Researcher: A tryptophan on one of the target's helices sits in the middle of this site, ringed by binder side chains. The target is a dienelactone hydrolase family protein from Alphaproteobacteria, possibly just one domain of it, and the design is a 69-residue minibinder.

Target: MNTVKLTAADGHQFSAYKAGPEGATKGLVVVQEIFGVNSHMRFASDTLARAGFAVIAPALFDRVERDVELGYTSETVQKGLELRAGITEEQVMMDIEASAAALGLTSIGIIGYCWGGTIAWWGATRSKSFKAACGWYGGGIAPTRSETP

Starting design: MIIRLTDSDGEVYDVELGDDGAKVLNQPDIPNANLLLFYDREDNFVMLRDIETGEQVAFLKDVTVERID

Structure prediction before any mutation:
Amino acid sequence: MNTVKLTAADGHQFSAYKAGPEGATKGLVVVQEIFGVNSHMRFASDTLARAGFAVIAPALFDRVERDVELGYTSETVQKGLELRAGITEEQVMMDIEASAAALGLTSIGIIGYCWGGTIAWWGATRSKSFKAACGWYGGGIAPTRSETP
Amino acid sequence: MIIRLTDSDGEVYDVELGDDGAKVLNQPDIPNANLLLFYDREDNFVMLRDIETGEQVAFLKDVTVERID
Repeated sequence: MNTVKLTAADGHQFSAYKAGPEGATKGLVVVQEIFGVNSHMRFASDTLARAGFAVIAPALFDRVERDVELGYTSETVQKGLELRAGITEEQVMMDIEASAAALGLTSIGIIGYCWGGTIAWWGATRSKSFKAACGWYGGGIAPTRSETP
Repeated sequence: MIIRLTDSDGEVYDVELGDDGAKVLNQPDIPNANLLLFYDREDNFVMLRDIETGEQVAFLKDVTVERID
């Protein structure tokens, strides 16, 4: 398991899934849906890593409950919404900034899925850390960055 | 969150970004599902792509991006 521990600007410590080849020059912060960094988010991260990016996926739910991985049922949607409700936009911003810093690269993008897609656009409009942002709003399991110009 | 995207020709795209979808409020030909929204801050453009077909449904050059909600 490629998990690292990070510390946000307010002192909050959280886990992140990390993947990618050593020596990568471009990085991606991968932002979860309301289901945590589950197997689907790890698969998406690994797919981007195989495309050559250094990838980091912060566990945003750690601010409320650690080690959350939810499946895709009506019950887990309700749980995910409750967890999200406990997290402020400012806390999310601090977590994604810390994640970007941990990559140690100057060329970093942010990609997110559903709620994470909205967060990616928060990143692009509120932060200078990200050179590009991508929001993915649909049913794909393994998005690729090959469409970027 | 609602963002306003204005391209170099003055065309305005108001996009509602939610927890489970994106909706372009003032461009009825753009699908409300299966959208990829890509913003390149260095080259200053936004691209909207239909994930299902792979089709580019909008390309906004020299874009201005603002949060309006």

Modeller: Every structure and outcome here is a model prediction, and experiments might say otherwise. That tryptophan is the target's W121, and the binder's M1, I3, L17, L37, Y39 and V46 gather around it. The binder's fourth strand pairs with the target's strand from A132 to W136, with backbone hydrogen bonds running from K131 to Y137. Each round's swaps go into the template, the best design so far.

Researcher: The first round swaps G to A at position 21 and R to D at position 41. How does that stack up against the template?

Modeller: Far behind, with no reliable complex predicted. The binder's R41 reaches from a loop to hydrogen bond with the backbone of the target's A124, S127 and F130, while G21 only grazes Y137. A short, negative aspartate would suit those backbone oxygens poorly, though the alanine may share the blame.

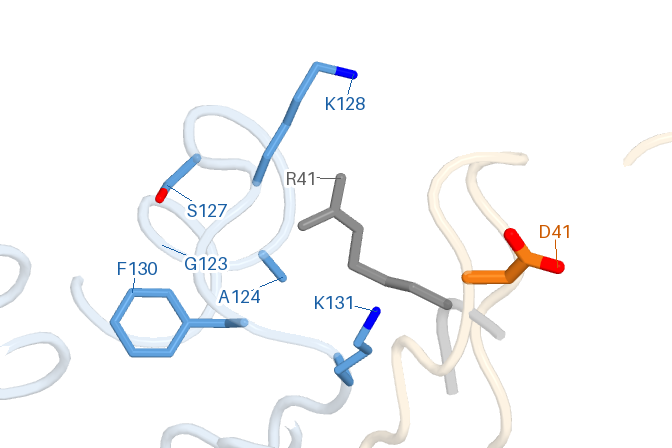
R to D at position 41 near the target's A124, S127 and F130, with the old side chain gray, the new one orange and target residues blue. Here and below, any dashes link polar atoms that lie close in one sampled model; a bond that most other predictions lack is treated as absent in the text.

Researcher: How does the binder fare with L to D at position 36 and F to W at position 38?

Modeller: Far worse in the prediction, which finds no convincing placement. Both sit on the pairing strand, L36 against the target's C134 and W136, and F38 against A132, T148 and P149. Adding charge and bulk to that largely nonpolar face may be too much at once.

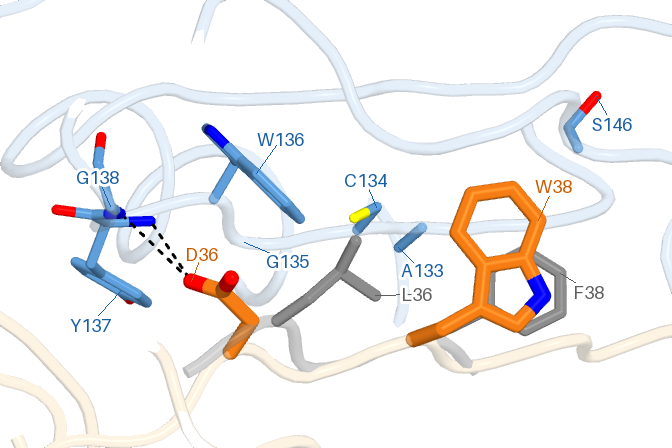
L to D at position 36 and F to W at position 38, beside the target's C134 and W136.

Researcher: With L to K at position 37 and I to Y at position 51, is it a weaker or stronger partner?

Modeller: Much weaker, it appears, and the model cannot settle on a pose. The binder's L37 lies against the target's W121 and Y137, and its loop residue I51 touches W136. Burying a lysine's charge among aromatic rings is the likelier problem.

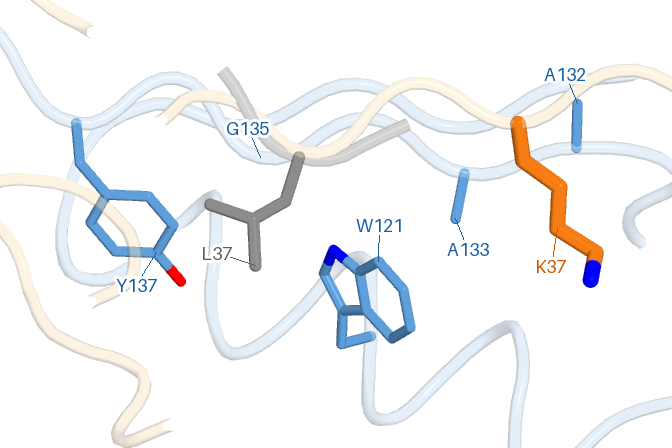
L to K at position 37, laid onto the template's pose near the target's W121 and Y137.

Researcher: Tell me plainly whether L to E at position 36 with Y to P at position 39 helps or harms.

Modeller: It harms predicted binding badly, leaving no trustworthy pose. The binder's Y39 rests on the target's W121 and A124 and pairs its backbone with A133. Proline lacks both the ring's reach and a backbone NH, so it probably disrupts the pairing, while glutamate puts charge beside W136.

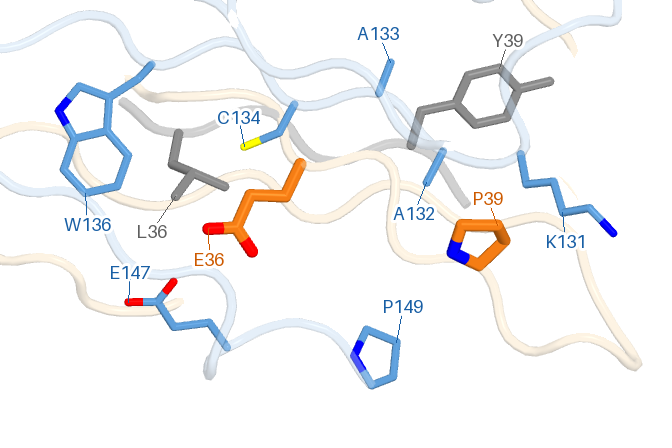
L to E at position 36 and Y to P at position 39, laid onto the template's pose near the target's A133 and W136.

Researcher: Choose a label for L to W at position 37 with V to P at position 65: beneficial, detrimental or neutral.

Modeller: Beneficial, by the prediction, and this becomes the template. Where leucine lay against the target's W121 and Y137, W37 also meets A120, A133, C134 and G135. It keeps the backbone bond to G135 and trades a hydrogen bond with W121 for one with Y137. The larger ring seems to fill a hollow between helix and strand. On the binder's last strand, P65 now rests on W121, which valine only brushed, so either swap could contribute. Nearby, the binder's L17 and A22 lose contact with Y137 as L36 and I51 gain it.

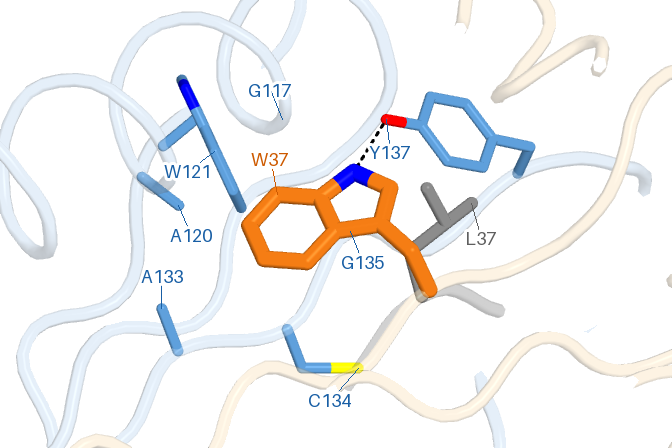
L to W at position 37 among the target's A120, W121, G135 and Y137.

Researcher: What's the verdict on D to L at position 19 with F to W at position 38?

Modeller: Unfavorable, with weaker binding expected. Leucine in this binder loop still touches the target's W115 but gives up aspartate's salt bridge with R84. W38 keeps A132 and T148 and adds C134, while the neighboring L36 loses Y137. The missing charge pair is a plausible cost, but so is the bulkier ring.

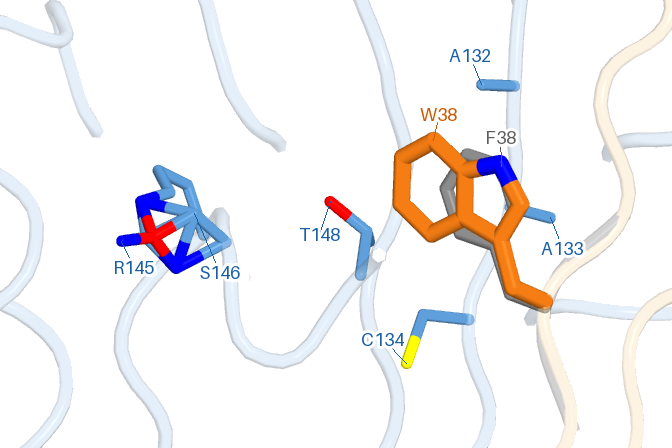
F to W at position 38 near the target's A132, C134 and T148.

Researcher: Where does W to Q at position 37 with F to N at position 45 stand against the template?

Modeller: Far behind, with no dependable complex computed. The binder's F45 has no lasting target contact in this template, though it may support the fold. Glutamine at 37 removes the ring lodged between the target's W121 and Y137, which suggests that this hollow prefers a nonpolar occupant.

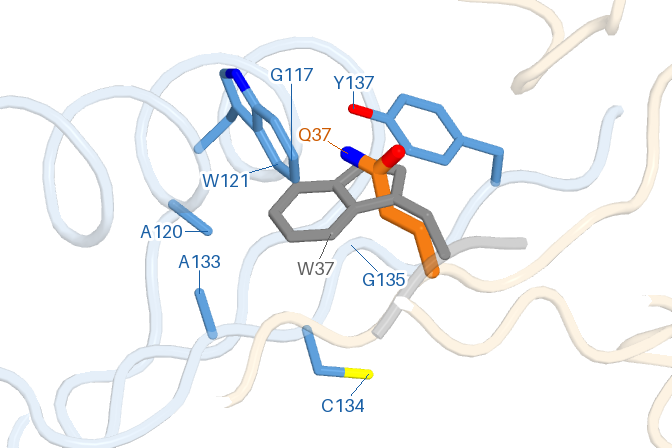
W to Q at position 37 near the target's W121, G135 and Y137.

Researcher: And how does R to K at position 41 with E to K at position 42 fare?

Modeller: About equally in the model, so the template stays. K41 still bonds to the backbone of the target's A124 and S127, losing only F130. K42 gives up glutamate's salt bridge with the target's K131 and hardly reaches it. Lysine seems an adequate substitute at 41, and that salt bridge looks dispensable.

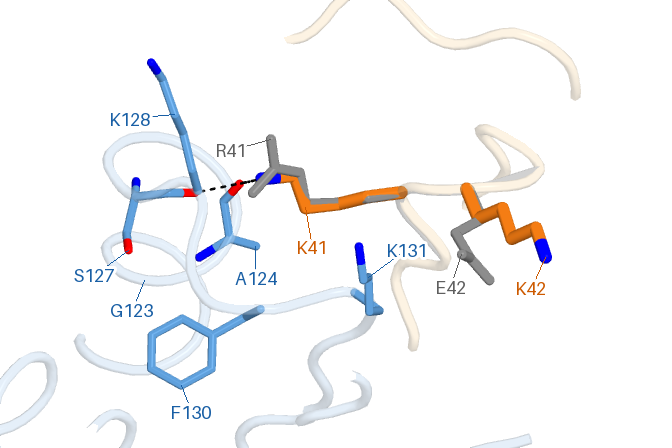
R to K at position 41 and E to K at position 42, near the target's A124, S127 and K131.

Researcher: Does L to Q at position 17 with F to L at position 38 make a weaker or stronger partner?

Modeller: Weaker, the model suggests. On the binder's second strand, Q17 keeps leucine's contact with the target's W121, hydrogen bonds to it, and reaches G117 and T118. But L38 only skims the surface where phenylalanine sat on A132 and T148. The binder's W37 also loses its hold on Y137, and Y39 loses W121, so the new contacts may come at the center's expense.

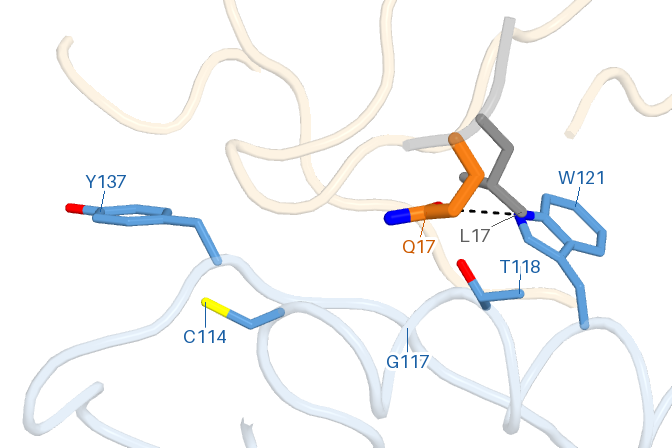
L to Q at position 17 beside the target's G117, T118 and W121.

Researcher: Does G to E at position 18 with F to R at position 38 help or harm?

Modeller: It harms predicted binding greatly. R38 exchanges packing on the target's A132 and T148 for a hydrogen bond to the backbone of S146, and the binder's L36 loses Y137. A polar bond is probably poor payment for a well-seated ring. E18 is as marginal at the interface as glycine was, though it could strain the binder's second strand.

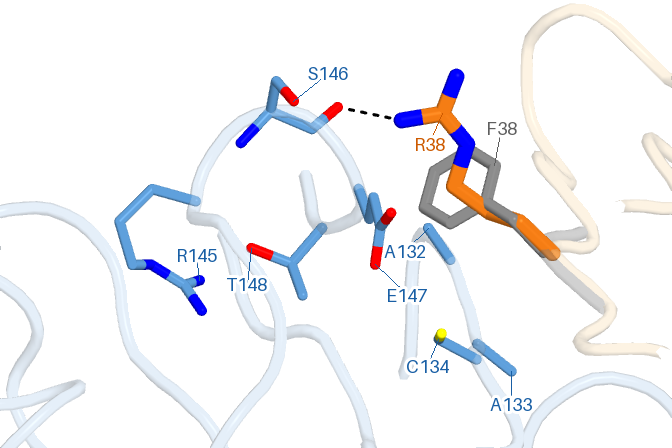
F to R at position 38 near the target's A132, S146 and T148.

Researcher: Which label fits M to F at position 1 with R to K at position 41?

Modeller: Detrimental, and heavily so in the prediction. K41 reproduces arginine's contacts, while F1 keeps the target's W121 and exchanges W122 for T118. Lysine was tolerated earlier, so suspicion falls on the rigid ring replacing flexible methionine, but the contacts don't explain so large a drop.

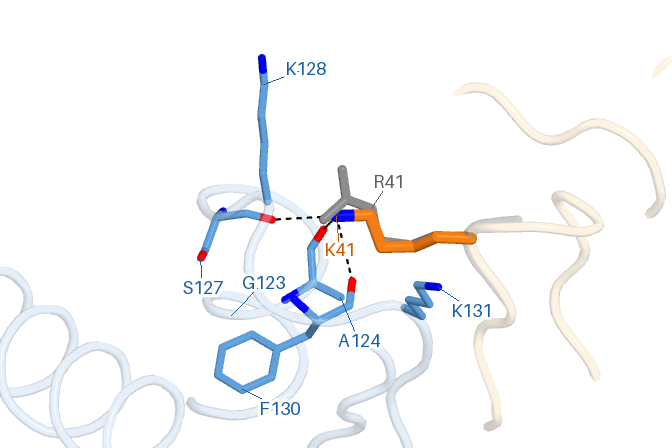
R to K at position 41 near the target's A124, S127, F130 and K131.

Researcher: What's the verdict on L to D at position 36 with R to G at position 41?

Modeller: Unfavorable: computed binding weakens. G41 keeps the backbone pairing with the target's K131 but loses all of arginine's other contacts, the likelier cost. D36 stays on W136 and hydrogen bonds to the backbone of Y137, where leucine packed against that residue, and the binder's I51 loses Y137. A pose survives, so aspartate at 36 doesn't always prevent one.

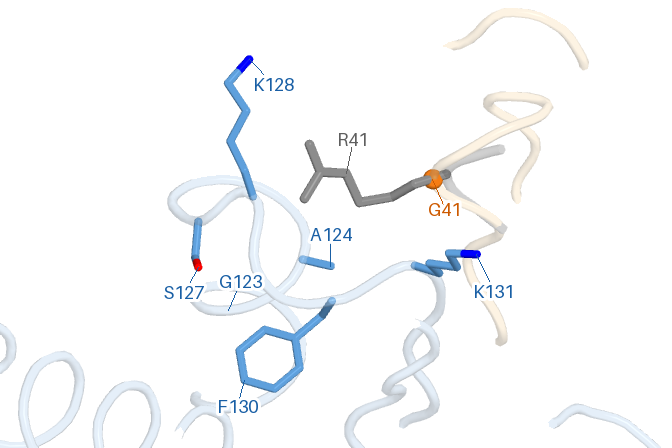
R to G at position 41 near the target's A124, S127, F130 and K131.

Researcher: How do L to N at position 17, R to M at position 49 and I to E at position 51 stack up?

Modeller: Far behind the template in the prediction. N17 adds hydrogen bonds to the target's W121 and Y137, E51 adds one to the backbone of G138, and position 49 stays out of steady contact. Meanwhile the binder's L36 loses Y137 and P65 loses W121. Polar groups must shed water to sit against these rings, and the new bonds may not repay that.

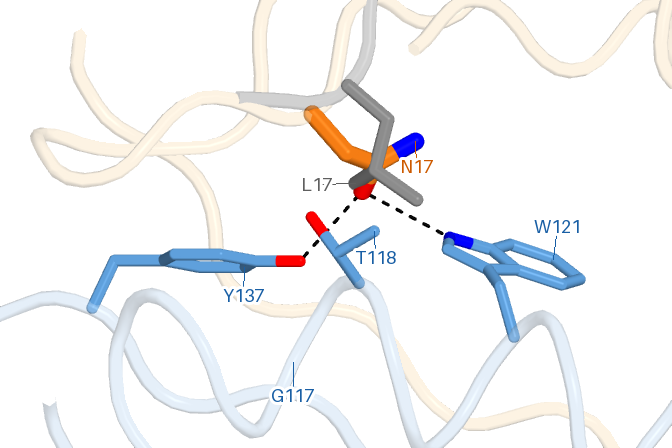
L to N at position 17 near the target's W121 and Y137.

Researcher: How does L to R at position 36 with E to I at position 42 fare?

Modeller: Better, as modelled, and it becomes the template. R36 keeps leucine's contact with the target's W136 and replaces packing on Y137 with a bond to its backbone. Aspartate bonded there too, so any advantage may lie in arginine's long chain and positive charge, which suit an aromatic face. I42 lies against K131 without the salt bridge, and the binder's R41 loses its bond to F130. Neither swap can take sole credit.

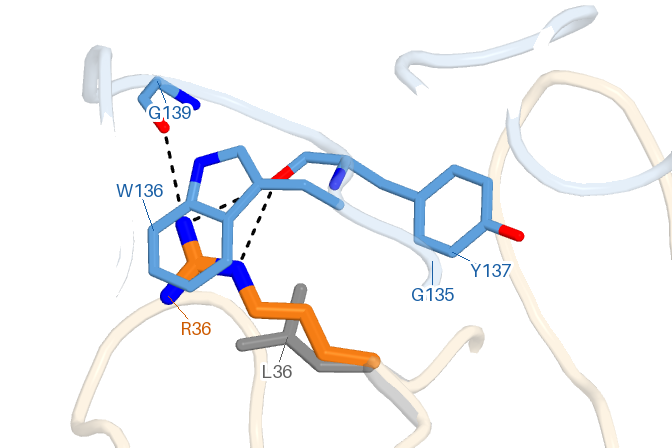
L to R at position 36 beside the target's W136 and Y137.

Researcher: Weaker or stronger with R to D at position 41, I to P at position 42 and M to V at position 47?

Modeller: Much weaker, it appears, with no credible pose. The binder's M47 makes no regular target contact, but R41 and I42 both lean on the target's K131, and R41 bonds to A124 and S127. Aspartate probably forfeits those bonds, and proline may distort the loop.

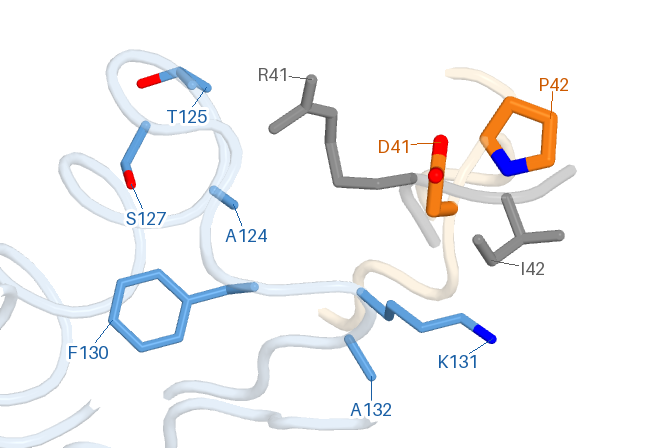
R to D at position 41 and I to P at position 42, near the target's A124, S127 and K131.

Researcher: Do R to D at position 41 and I to P at position 42 help or harm on their own?

Modeller: They harm predicted binding severely, and again no clear pose emerges. The loop swaps beside the target's K131 therefore suffice without the valine. Every variant with aspartate at 41 has lost its pose, although that swap never comes alone.

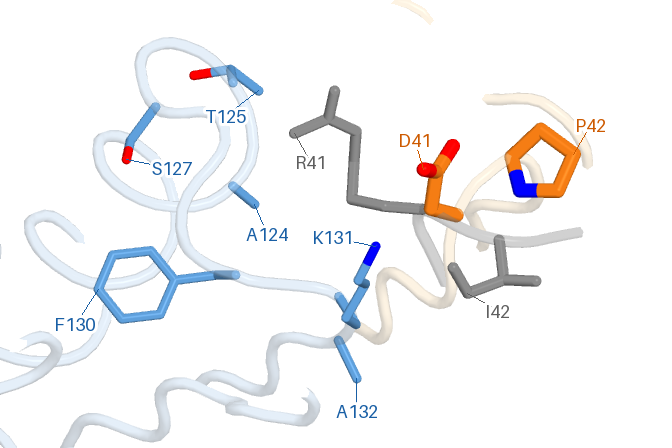
R to D at position 41 and I to P at position 42, beside the target's F130, K131 and A132.

Researcher: Give me a label for Q to K at position 27, L to F at position 35 and R to K at position 41.

Modeller: Beneficial in the prediction, and all three carry forward. K27 sits in a loop without steady target contact, and F35 only grazes the target's Y137, as leucine did. K41 keeps A124 and K131 but loses the bond to S127. The contacts don't account for the gain.

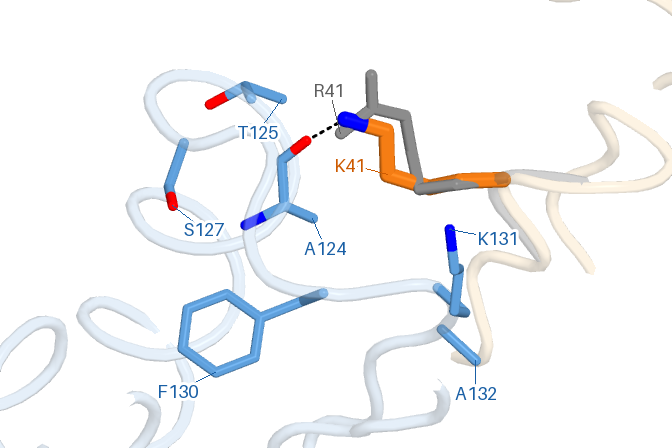
R to K at position 41 near the target's A124, S127 and K131.

Researcher: Which design comes out best overall?

Modeller: That last one, which has a confidently modelled interface and is predicted to bind far better than the start. It carries K27, F35, R36, W37, K41, I42 and P65.

Final design: MIIRLTDSDGEVYDVELGDDGAKVLNKPDIPNANFRWFYDKIDNFVMLRDIETGEQVAFLKDVTPERID

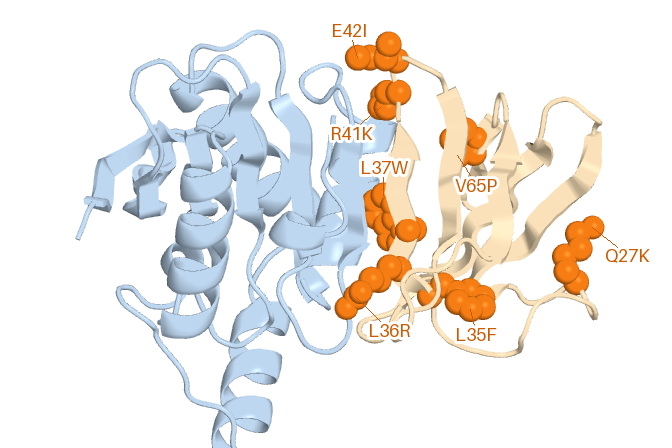
The whole final complex, with the target pale blue, the binder pale orange and the side chains that differ from the start as orange spheres.

Researcher: So what does this target want from a binder?

Modeller: The predictions favor a strand paired with the target's own, with binder positions 37, 39 and 41 bonding backbone to backbone with G135, A133 and K131. They favor tryptophan at 37 between the target's W121 and Y137, and phenylalanine at 38 on A132 and T148. The binder's M1, I3, L5, L17, Y39, V46 and P65 form a largely nonpolar collar around W121.

At the edges, they favor arginine at 36 over the target's W136, and a long positive side chain at 41 reaching the backbone of A124. Isoleucine suits 42, and the binder's D19 and R67 keep salt bridges with the target's R84 and E89.

They argue against polar residues at 17 or 37, proline in the pairing strand, aspartate or glycine at 41, and replacing M1 or F38. Since the swaps always come in groups, each preference is an inference, but extra hydrogen bonds repeatedly fail to make up for disturbed packing around the target's aromatic rings.